The binder covered a mostly loop-built surface on a thioredoxin domain-containing protein from a viral metagenome, where a tryptophan and a cysteine lay among acidic and polar residues. All structures and binding outcomes described here were computed rather than measured.

Target sequence: MKYHRGTEKQKSSKPITIGLVYAEWCGHCQALKPEWEKLKETLSKNKKCNIFEVEDSDVNKDAKLKSVGKKINGGSIQVNGFPTLFKILNGNVEYYNGERTFDALLKWANRTFSYGGKTRKNRRNQVTRKNRV

Starting binder, a 78-residue minibinder: EEIKKYGKNRSQVRFDDGYALIRYIKNGKPIFYLGIENPDGSSQKKKLTKKLKKEFKKYLKKKSKKFYKLFLKMLKLQ

Modelled complex:
């Protein structure tokens, strides 16, 4: 005889986590903000997506990153600069380096195909200037 | 052009070329970082070590006396 006992963990588990690590001092983060706010609003209606965000000076930043990082098999979230945009899916983390428009971010957030796929966007290898002090 | 304050625990000043000095108060002590905004859309925060402070002072002296004075003022902020 099976008994009906709901487990709340099943209902709160979402397969996709879309995350942002940002800093208030960061101009690139300020430029991202309106696109990110649109993305959050849209994804709040998506039952498959969990939204994560943390600001650089948050006293709980490290704890929050550690907690969400438990979804990653054998790894952690790497924060090498700001903004850091990431997706966790099936125990894997993917970092976003594409266009920071709402449309591009939404396509990326909804994508569920393998990491071995090549990027099909017009961004192959951007030449970046290195600034050393 | 001026030191800006954001709540009790953060101050910053922006310079040219994407640089900023950022001051946090942690456990009653100031901690300084150099913020670097790159053209590729990324920004980094580097702790203001003795070596980095020396190099950045040299850069600012060459770049702008006004910015150099602002940098020194920020380091002495109470």
């Amino acid at each position: 005889m099976k008994y009906h006992r709901g487990t709340e963990k099943q209902k709160s588990s979402k397969p996709i986590t879309i995350g942002l690590v940002y800093a208030e001092w960061c101009g690139h983060c300020q430029a991202l903000k309106p696109e990110w706010e649109k993305l959050k609003e849209t994804l709040s209606k998506n039952k498959k997506c969990n939204i994560f965000e943390v600001e650089d000076s948050d006293v709980n930043k490290d704890a929050k990153l550690k907690s969400v990082g438990k979804k990653i098999n054998g790894g952690s979230i790497q924060v090498n600069g700001f903004p850091t945009l990431f997706k966790i899916l099936n125990g894997n983390v993917e970092y976003y380096n594409g266009e920071r428009t709402f449309d591009a971010l939404l396509k990326w957030a909804n994508r569920t195909f393998s990491y071995g796929g090549k990027t099909r966007k017009n961004r192959r290898n951007q030449v970046t200037r290195k600034n050393r002090v | 052009e001026e030191i800006k304050k954001y709540g009790k625990n953060r101050s910053q000043v922006r310079f040219d070329d994407g640089y900023a000095l950022i001051r946090y108060i942690k456990n009653g002590k100031p901690i300084f970082y150099l913020g670097i905004e790159n053209p590729d859309g990324s920004s980094q925060k580097k702790k203001l070590t003795k070596k980095l402070k020396k190099e950045f002072k040299k850069y600012l002296k060459k770049k702008s006396k006004k910015f150099y004075k602002l940098f020194l003022k920020m380091l002495k902020l109470q």

In the starting model, binder residues Q12, I22, S43 and K45 surrounded target W25, and binder R14 hydrogen-bonded to its backbone. Binder E37, N38, G41 and S43 made hydrogen bonds with target G27, H28, R100 and F82, respectively, while binder K45 formed a salt bridge with target D56. Each variant was built from, and compared with, the current lead, which at first was this design.

## Variant 1: G41->S

Binder G41, in strand 4, hydrogen-bonded through its backbone to target R100. The complex with the G41->S variant was predicted to bind far less tightly than the current lead, and no reliable pose emerged. Glycine can adopt backbone angles unfavorable to other residues, so serine may have strained this segment or crowded the target.

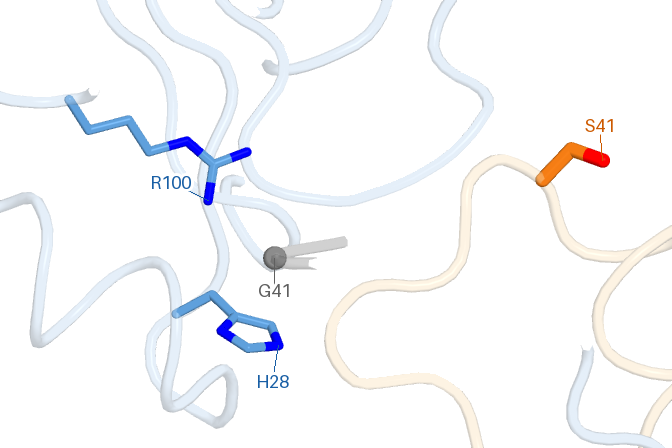
G41->S laid onto the earlier pose near H28 and R100, with the old side chain gray, the new one orange and target residues blue. Throughout, dashed lines are the polar contacts of just the one model drawn; the text goes by what most predictions agree on, which may be fewer bonds.

## Variant 2: Q12->M and I22->Y

Binder Q12 in strand 1 and I22 in strand 2 both rested against target W25. The doubly replaced form performed worse than the current lead in the predictions, and its placement was uncertain. A tyrosine ring may have been too bulky beside the tryptophan, although methionine could also have contributed.

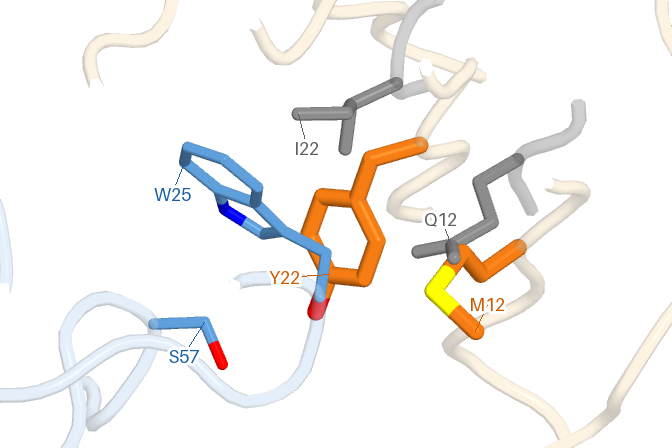
Q12->M and I22->Y with target W25 and S57.

## Variant 3: E37->M and S42->A

Binder E37, in strand 3, lay against target G27 and H28 and hydrogen-bonded to the G27 backbone, while binder S42 only grazed target H28 and F82. The replacements yielded a binder expected to grip less firmly than the current lead, with no dependable pose. Methionine could not reproduce the glutamate's hydrogen bond, a plausible cost, but neither change was tested alone.

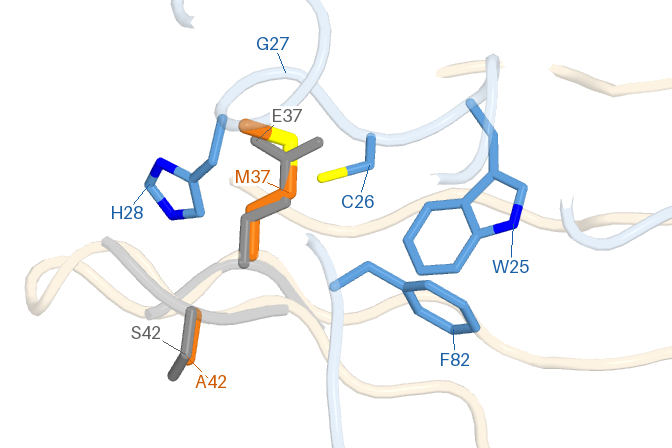
E37->M and S42->A with target W25, C26, G27, H28 and F82.

## Variant 4: N38->D and G41->S

The backbones of binder N38 and G41 hydrogen-bonded to target H28 and R100, respectively. In simulations, this variant was predicted to bind far less favorably than the current lead and found no convincing orientation. G41->S had been comparably damaging alone, so the effect of the aspartate remained unknown.

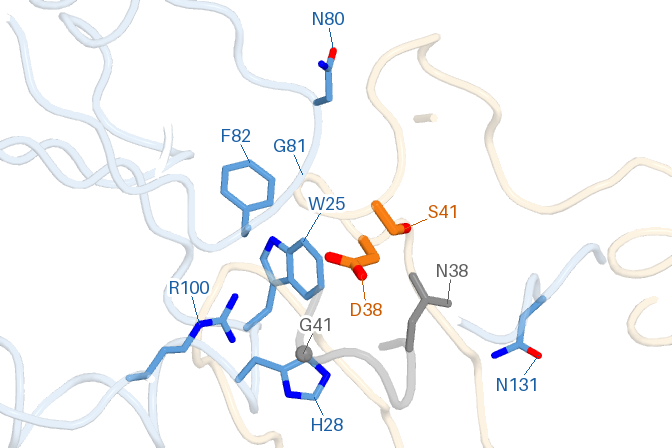
N38->D and G41->S laid onto the earlier pose, near target residues including H28, F82 and R100.

## Variant 5: L34->Y

Binder L34, in strand 3, made marginal contact with V133, the target's last residue. The L34->Y variant was predicted to bind about as tightly as the current lead and was not adopted. Tyrosine made no lasting target contact, suggesting that the original touch mattered little.

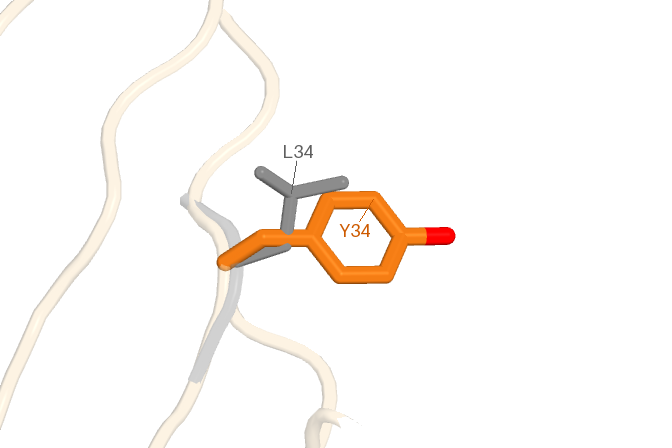
L34->Y with the old binder laid onto the new pose and no target residue close enough to draw.

## Variant 6: I22->Y and D40->K

Binder I22 leaned on target W25, whereas the binder loop residue D40 had no persistent target contact. This form was modelled to perform far worse than the current lead, without a trustworthy pose. Both variants containing Y22 had now lost ground, consistent with limited room there, though the charge reversal at position 40 may have added to the loss.

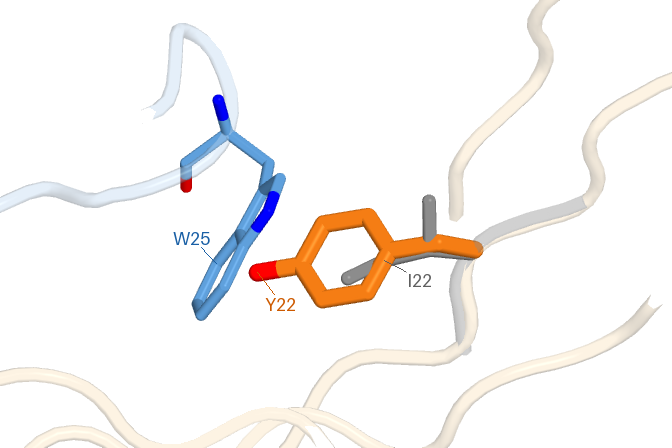
I22->Y laid onto the earlier pose beside target W25.

## Variant 7: F56->V

Binder F56, in helix 1, did not consistently touch the target. F56->V yielded a binder with about the same predicted grip as the current lead, which was retained. Valine also stayed clear of the interface. A hydrogen bond appeared between binder Y24 and target W25, but brought no evident benefit.

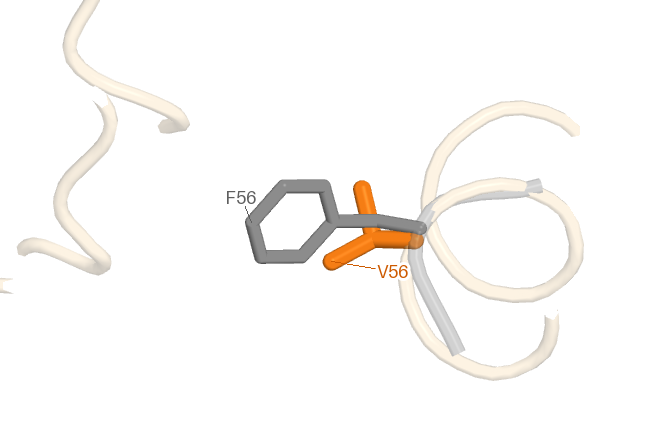
F56->V with the old binder laid onto the new pose and no target residue within drawing range.

## Variant 8: D40->L

Binder D40 lay in the loop just before G41, with no regular partner on the target. In simulations, the D40->L variant was predicted to bind less favorably than the current lead, and its pose was unresolved. No lost contact explained this. Aspartate often stabilizes turns, and a hydrophobic leucine may have suited the loop poorly.

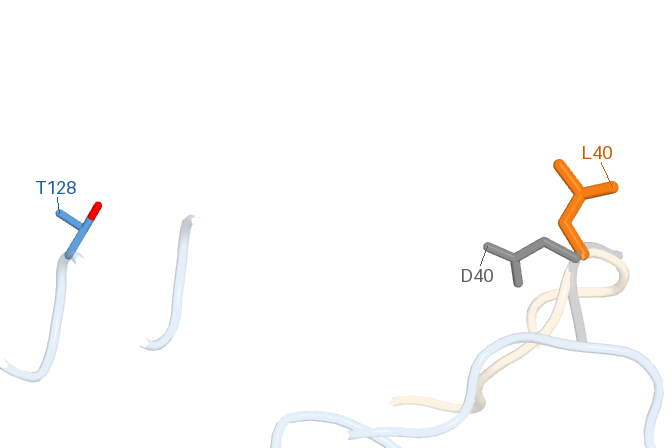
D40->L with target T128.

## Variant 9: Y19->Q

Binder Y19, in strand 2, rested on target V133. The complex with the Y19->Q variant was computed to be about as tight as with the current lead, which stayed in place. Glutamine gave up that contact, again suggesting that the target's tail contributed little.

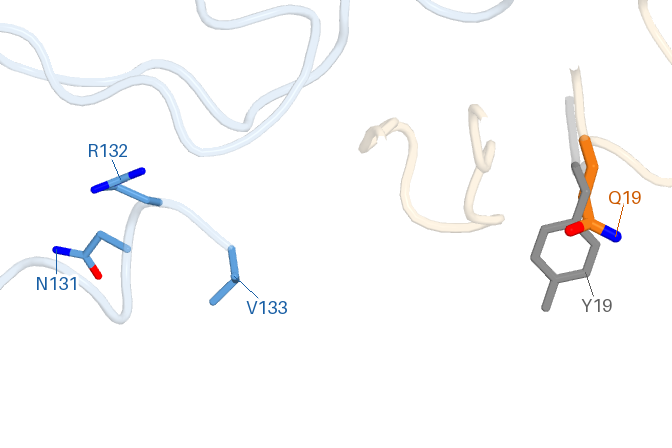
Y19->Q with target N131, R132 and V133.

## Variant 10: I22->T and D40->S

Binder I22 contacted target W25, and binder D40 had no stable target contact. This form was modelled to perform on a par with the current lead and was not kept. T22 only brushed W25, and S40 still found no partner. Binder A20 gained contact with W25 as K45 lost it. Threonine retains isoleucine's branched shape and serine suits turns, which may explain the tolerance.

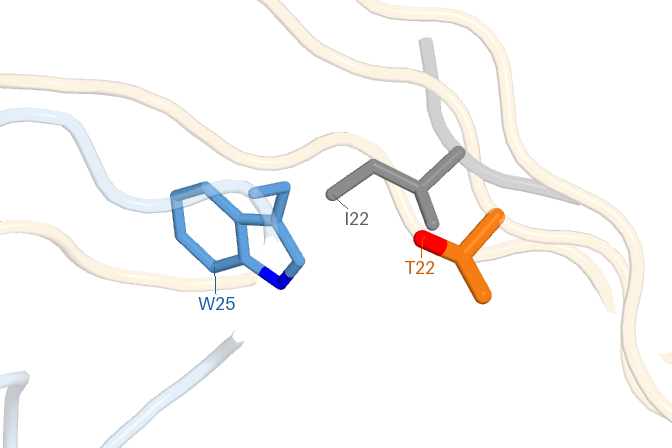
I22->T beside target W25.

## Variant 11: Y6->E

Binder Y6 occupied a loop and made no sustained target contact. Y6->E yielded a binder predicted to grip more firmly, and it became the current lead. Glutamate lay near the like-charged target E24, which should be unfavorable, so its own contacts did not explain the gain. Binder Y24 newly pressed against target D56, hinting at an indirect adjustment of the fit.

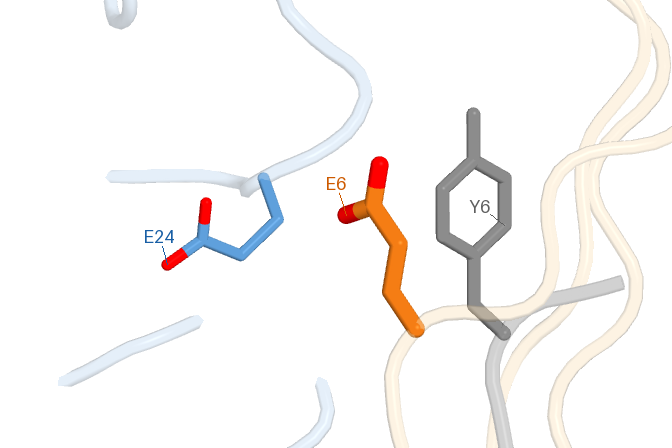
Y6->E near target E24.

## Variant 12: E37->Y and N38->H

Binder E37 hydrogen-bonded to the backbone of target G27, and the backbone of binder N38 to target H28. The simulations predicted that the variant would bind far less favorably than the current lead, and it could not be placed reliably. The rings may have crowded the start of this target helix. As with M37, the carboxylate was gone, though again alongside another change.

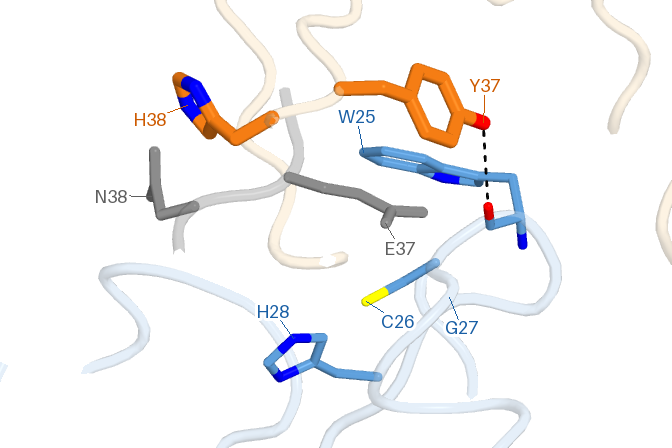
E37->Y and N38->H with target W25, C26, G27 and H28.

## Variant 13: Y24->F

In the current lead, binder Y24 in strand 2 touched target W25, D56 and S57 and hydrogen-bonded to W25 and D56. The complex with the Y24->F variant was predicted to bind far less tightly. Phenylalanine kept only the S57 contact. Because the replacement removed just a hydroxyl, that group probably both supplied the hydrogen bonds and held the ring in position.

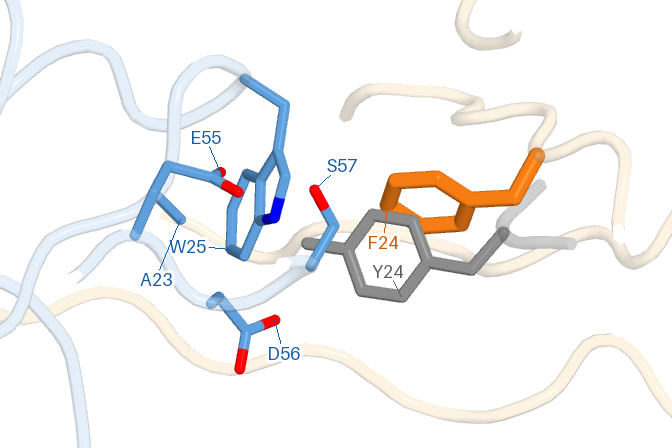
Y24->F with target A23, W25, E55, D56 and S57.

## Variant 14: I22->V and S43->A

Binder I22 touched target W25. Binder S43, in strand 4, lay against target W25 and C26 and shared a backbone-to-backbone hydrogen bond with target F82. This form performed better than the current lead in the predictions, and both replacements were carried forward. Those contacts all survived, while binder N9 reached target V59 and binder E37 reached target C26. The smaller, nonpolar side chains may have allowed closer seating, but their contributions could not be separated.

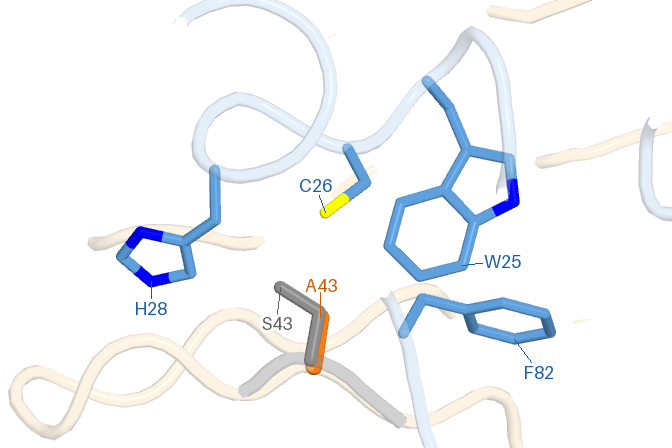
S43->A with target W25, C26, H28 and F82.

## Variant 15: R10->Y and Q12->Y

Binder R10, in a loop, contacted target E24 and S57 and formed a salt bridge with target E55, while binder Q12 touched target W25. The replacements yielded a binder expected to grip more firmly, which became the current lead.

Y10 kept the E24 and S57 contacts and hydrogen-bonded to E55 and the W25 backbone. Y12 covered E24 and W25 and hydrogen-bonded to the E24 backbone. Together these gains apparently outweighed losing the salt bridge and the contacts of binder N9 with target V59 and binder A43 with target C26.

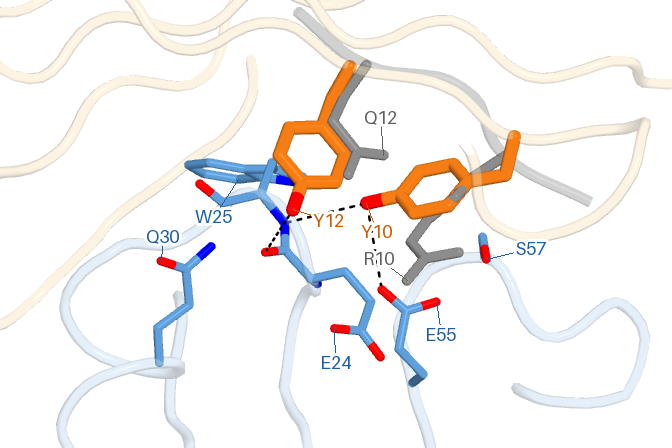
R10->Y and Q12->Y with target E24, W25, Q30, E55 and S57.

## Variant 16: Y10->P, Y12->F and M74->F

Binder Y10 and Y12 made the hydrogen bonds and close contacts just described, while M74, in binder helix 2, had no steady partner on the target. In simulations, this variant was predicted to bind more favorably than the current lead, and it took over that role.

P10 still touched target E24 and S57, and F12 still covered E24 and W25, but the tyrosines' hydrogen bonds vanished. F74 stayed off the interface. Elsewhere in the binder, K5 formed a salt bridge with target E24, N9 hydrogen-bonded to the target S57 backbone, and K45 again met W25. Proline may have stiffened the loop in a useful shape, although no replacement was isolated.

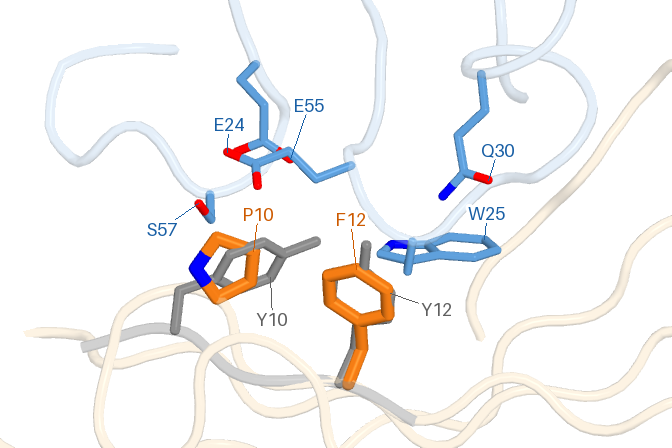
Y10->P and Y12->F with target E24, W25, Q30, E55 and S57.

## Variant 17: F12->L and A43->R

Binder F12 covered target E24 and W25. Binder A43 touched target W25 and, once more, C26, and kept its backbone bond to F82. The complex with this variant was predicted to bind far less tightly than the current lead.

L12 lost E24 and R43 lost C26, though both still touched W25 and the F82 bond persisted. Binder N9 and P10 also lost their contacts, despite gains between binder E37 and target H28 and between binder S42 and target G81. A long arginine in a snug site, the missing ring, or both may have shifted the binder.

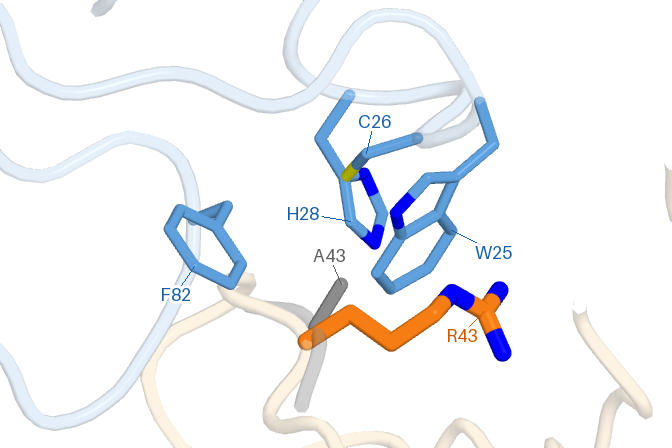
A43->R with target W25, C26, H28 and F82.

## Variant 18: Q44->E

Binder Q44, in strand 4, lightly touched target W25, N80 and G81. The Q44->E form was computed to perform on a par with the current lead and was not adopted. Glutamate only skimmed W25, suggesting that this peripheral position was insensitive to the added charge.

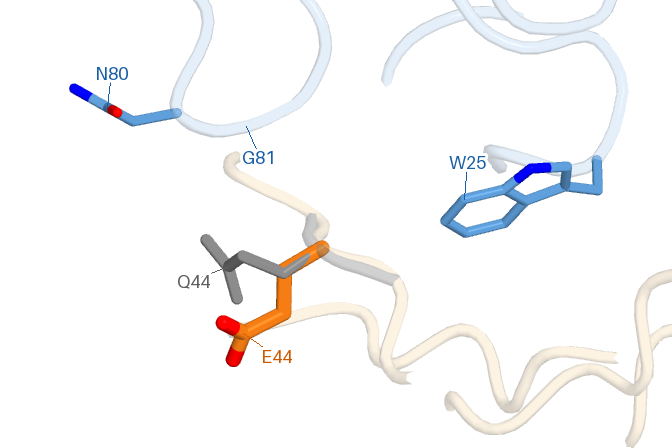
Q44->E with target W25, N80 and G81.

## The final design and the target's preferences

Variant 16 was the best overall, carrying Y6->E, R10->P, Q12->F, I22->V, S43->A and M74->F relative to the start. It was predicted to bind far better than the starting design, with a confidently modelled interface.

Final binder: EEIKKEGKNPSFVRFDDGYALVRYIKNGKPIFYLGIENPDGSAQKKKLTKKLKKEFKKYLKKKSKKFYKLFLKFLKLQ

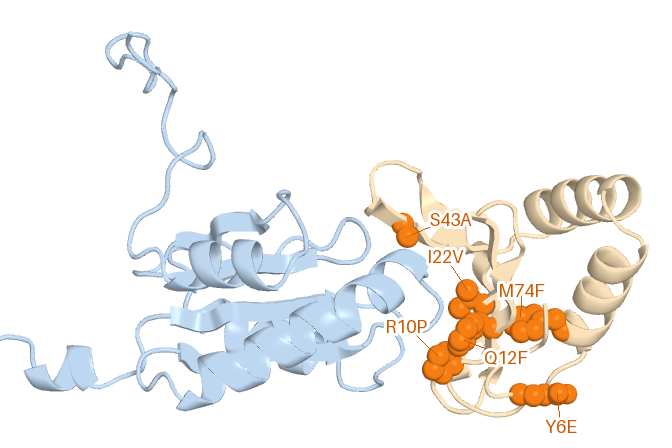
The whole final complex, with the target pale blue, the binder pale orange and side chains that differ from the start as orange spheres.

The predictions favored enclosing target W25 with an aromatic ring at binder position 12, compact nonpolar residues at 22 and 43, and tyrosine at 24, whose hydroxyl appeared critical for engaging W25 and D56. They also favored retaining binder G41 opposite target R100 and, less conclusively, E37 and N38 against target G27 and H28. Proline at binder position 10 suited the surface at target E24 and S57, and E6 helped for unclear reasons. The salt bridges from binder K5 and K45 and the hydrogen bonds from N9 and R14 completed the interface, but were never tested directly.

Contacts with the target's tail appeared dispensable. The changes to avoid, by these predictions, were removing the Y24 hydroxyl, putting serine at 41 or leucine at 40 and, on the evidence of paired replacements, adding bulk at binder positions 22, 37 or 43.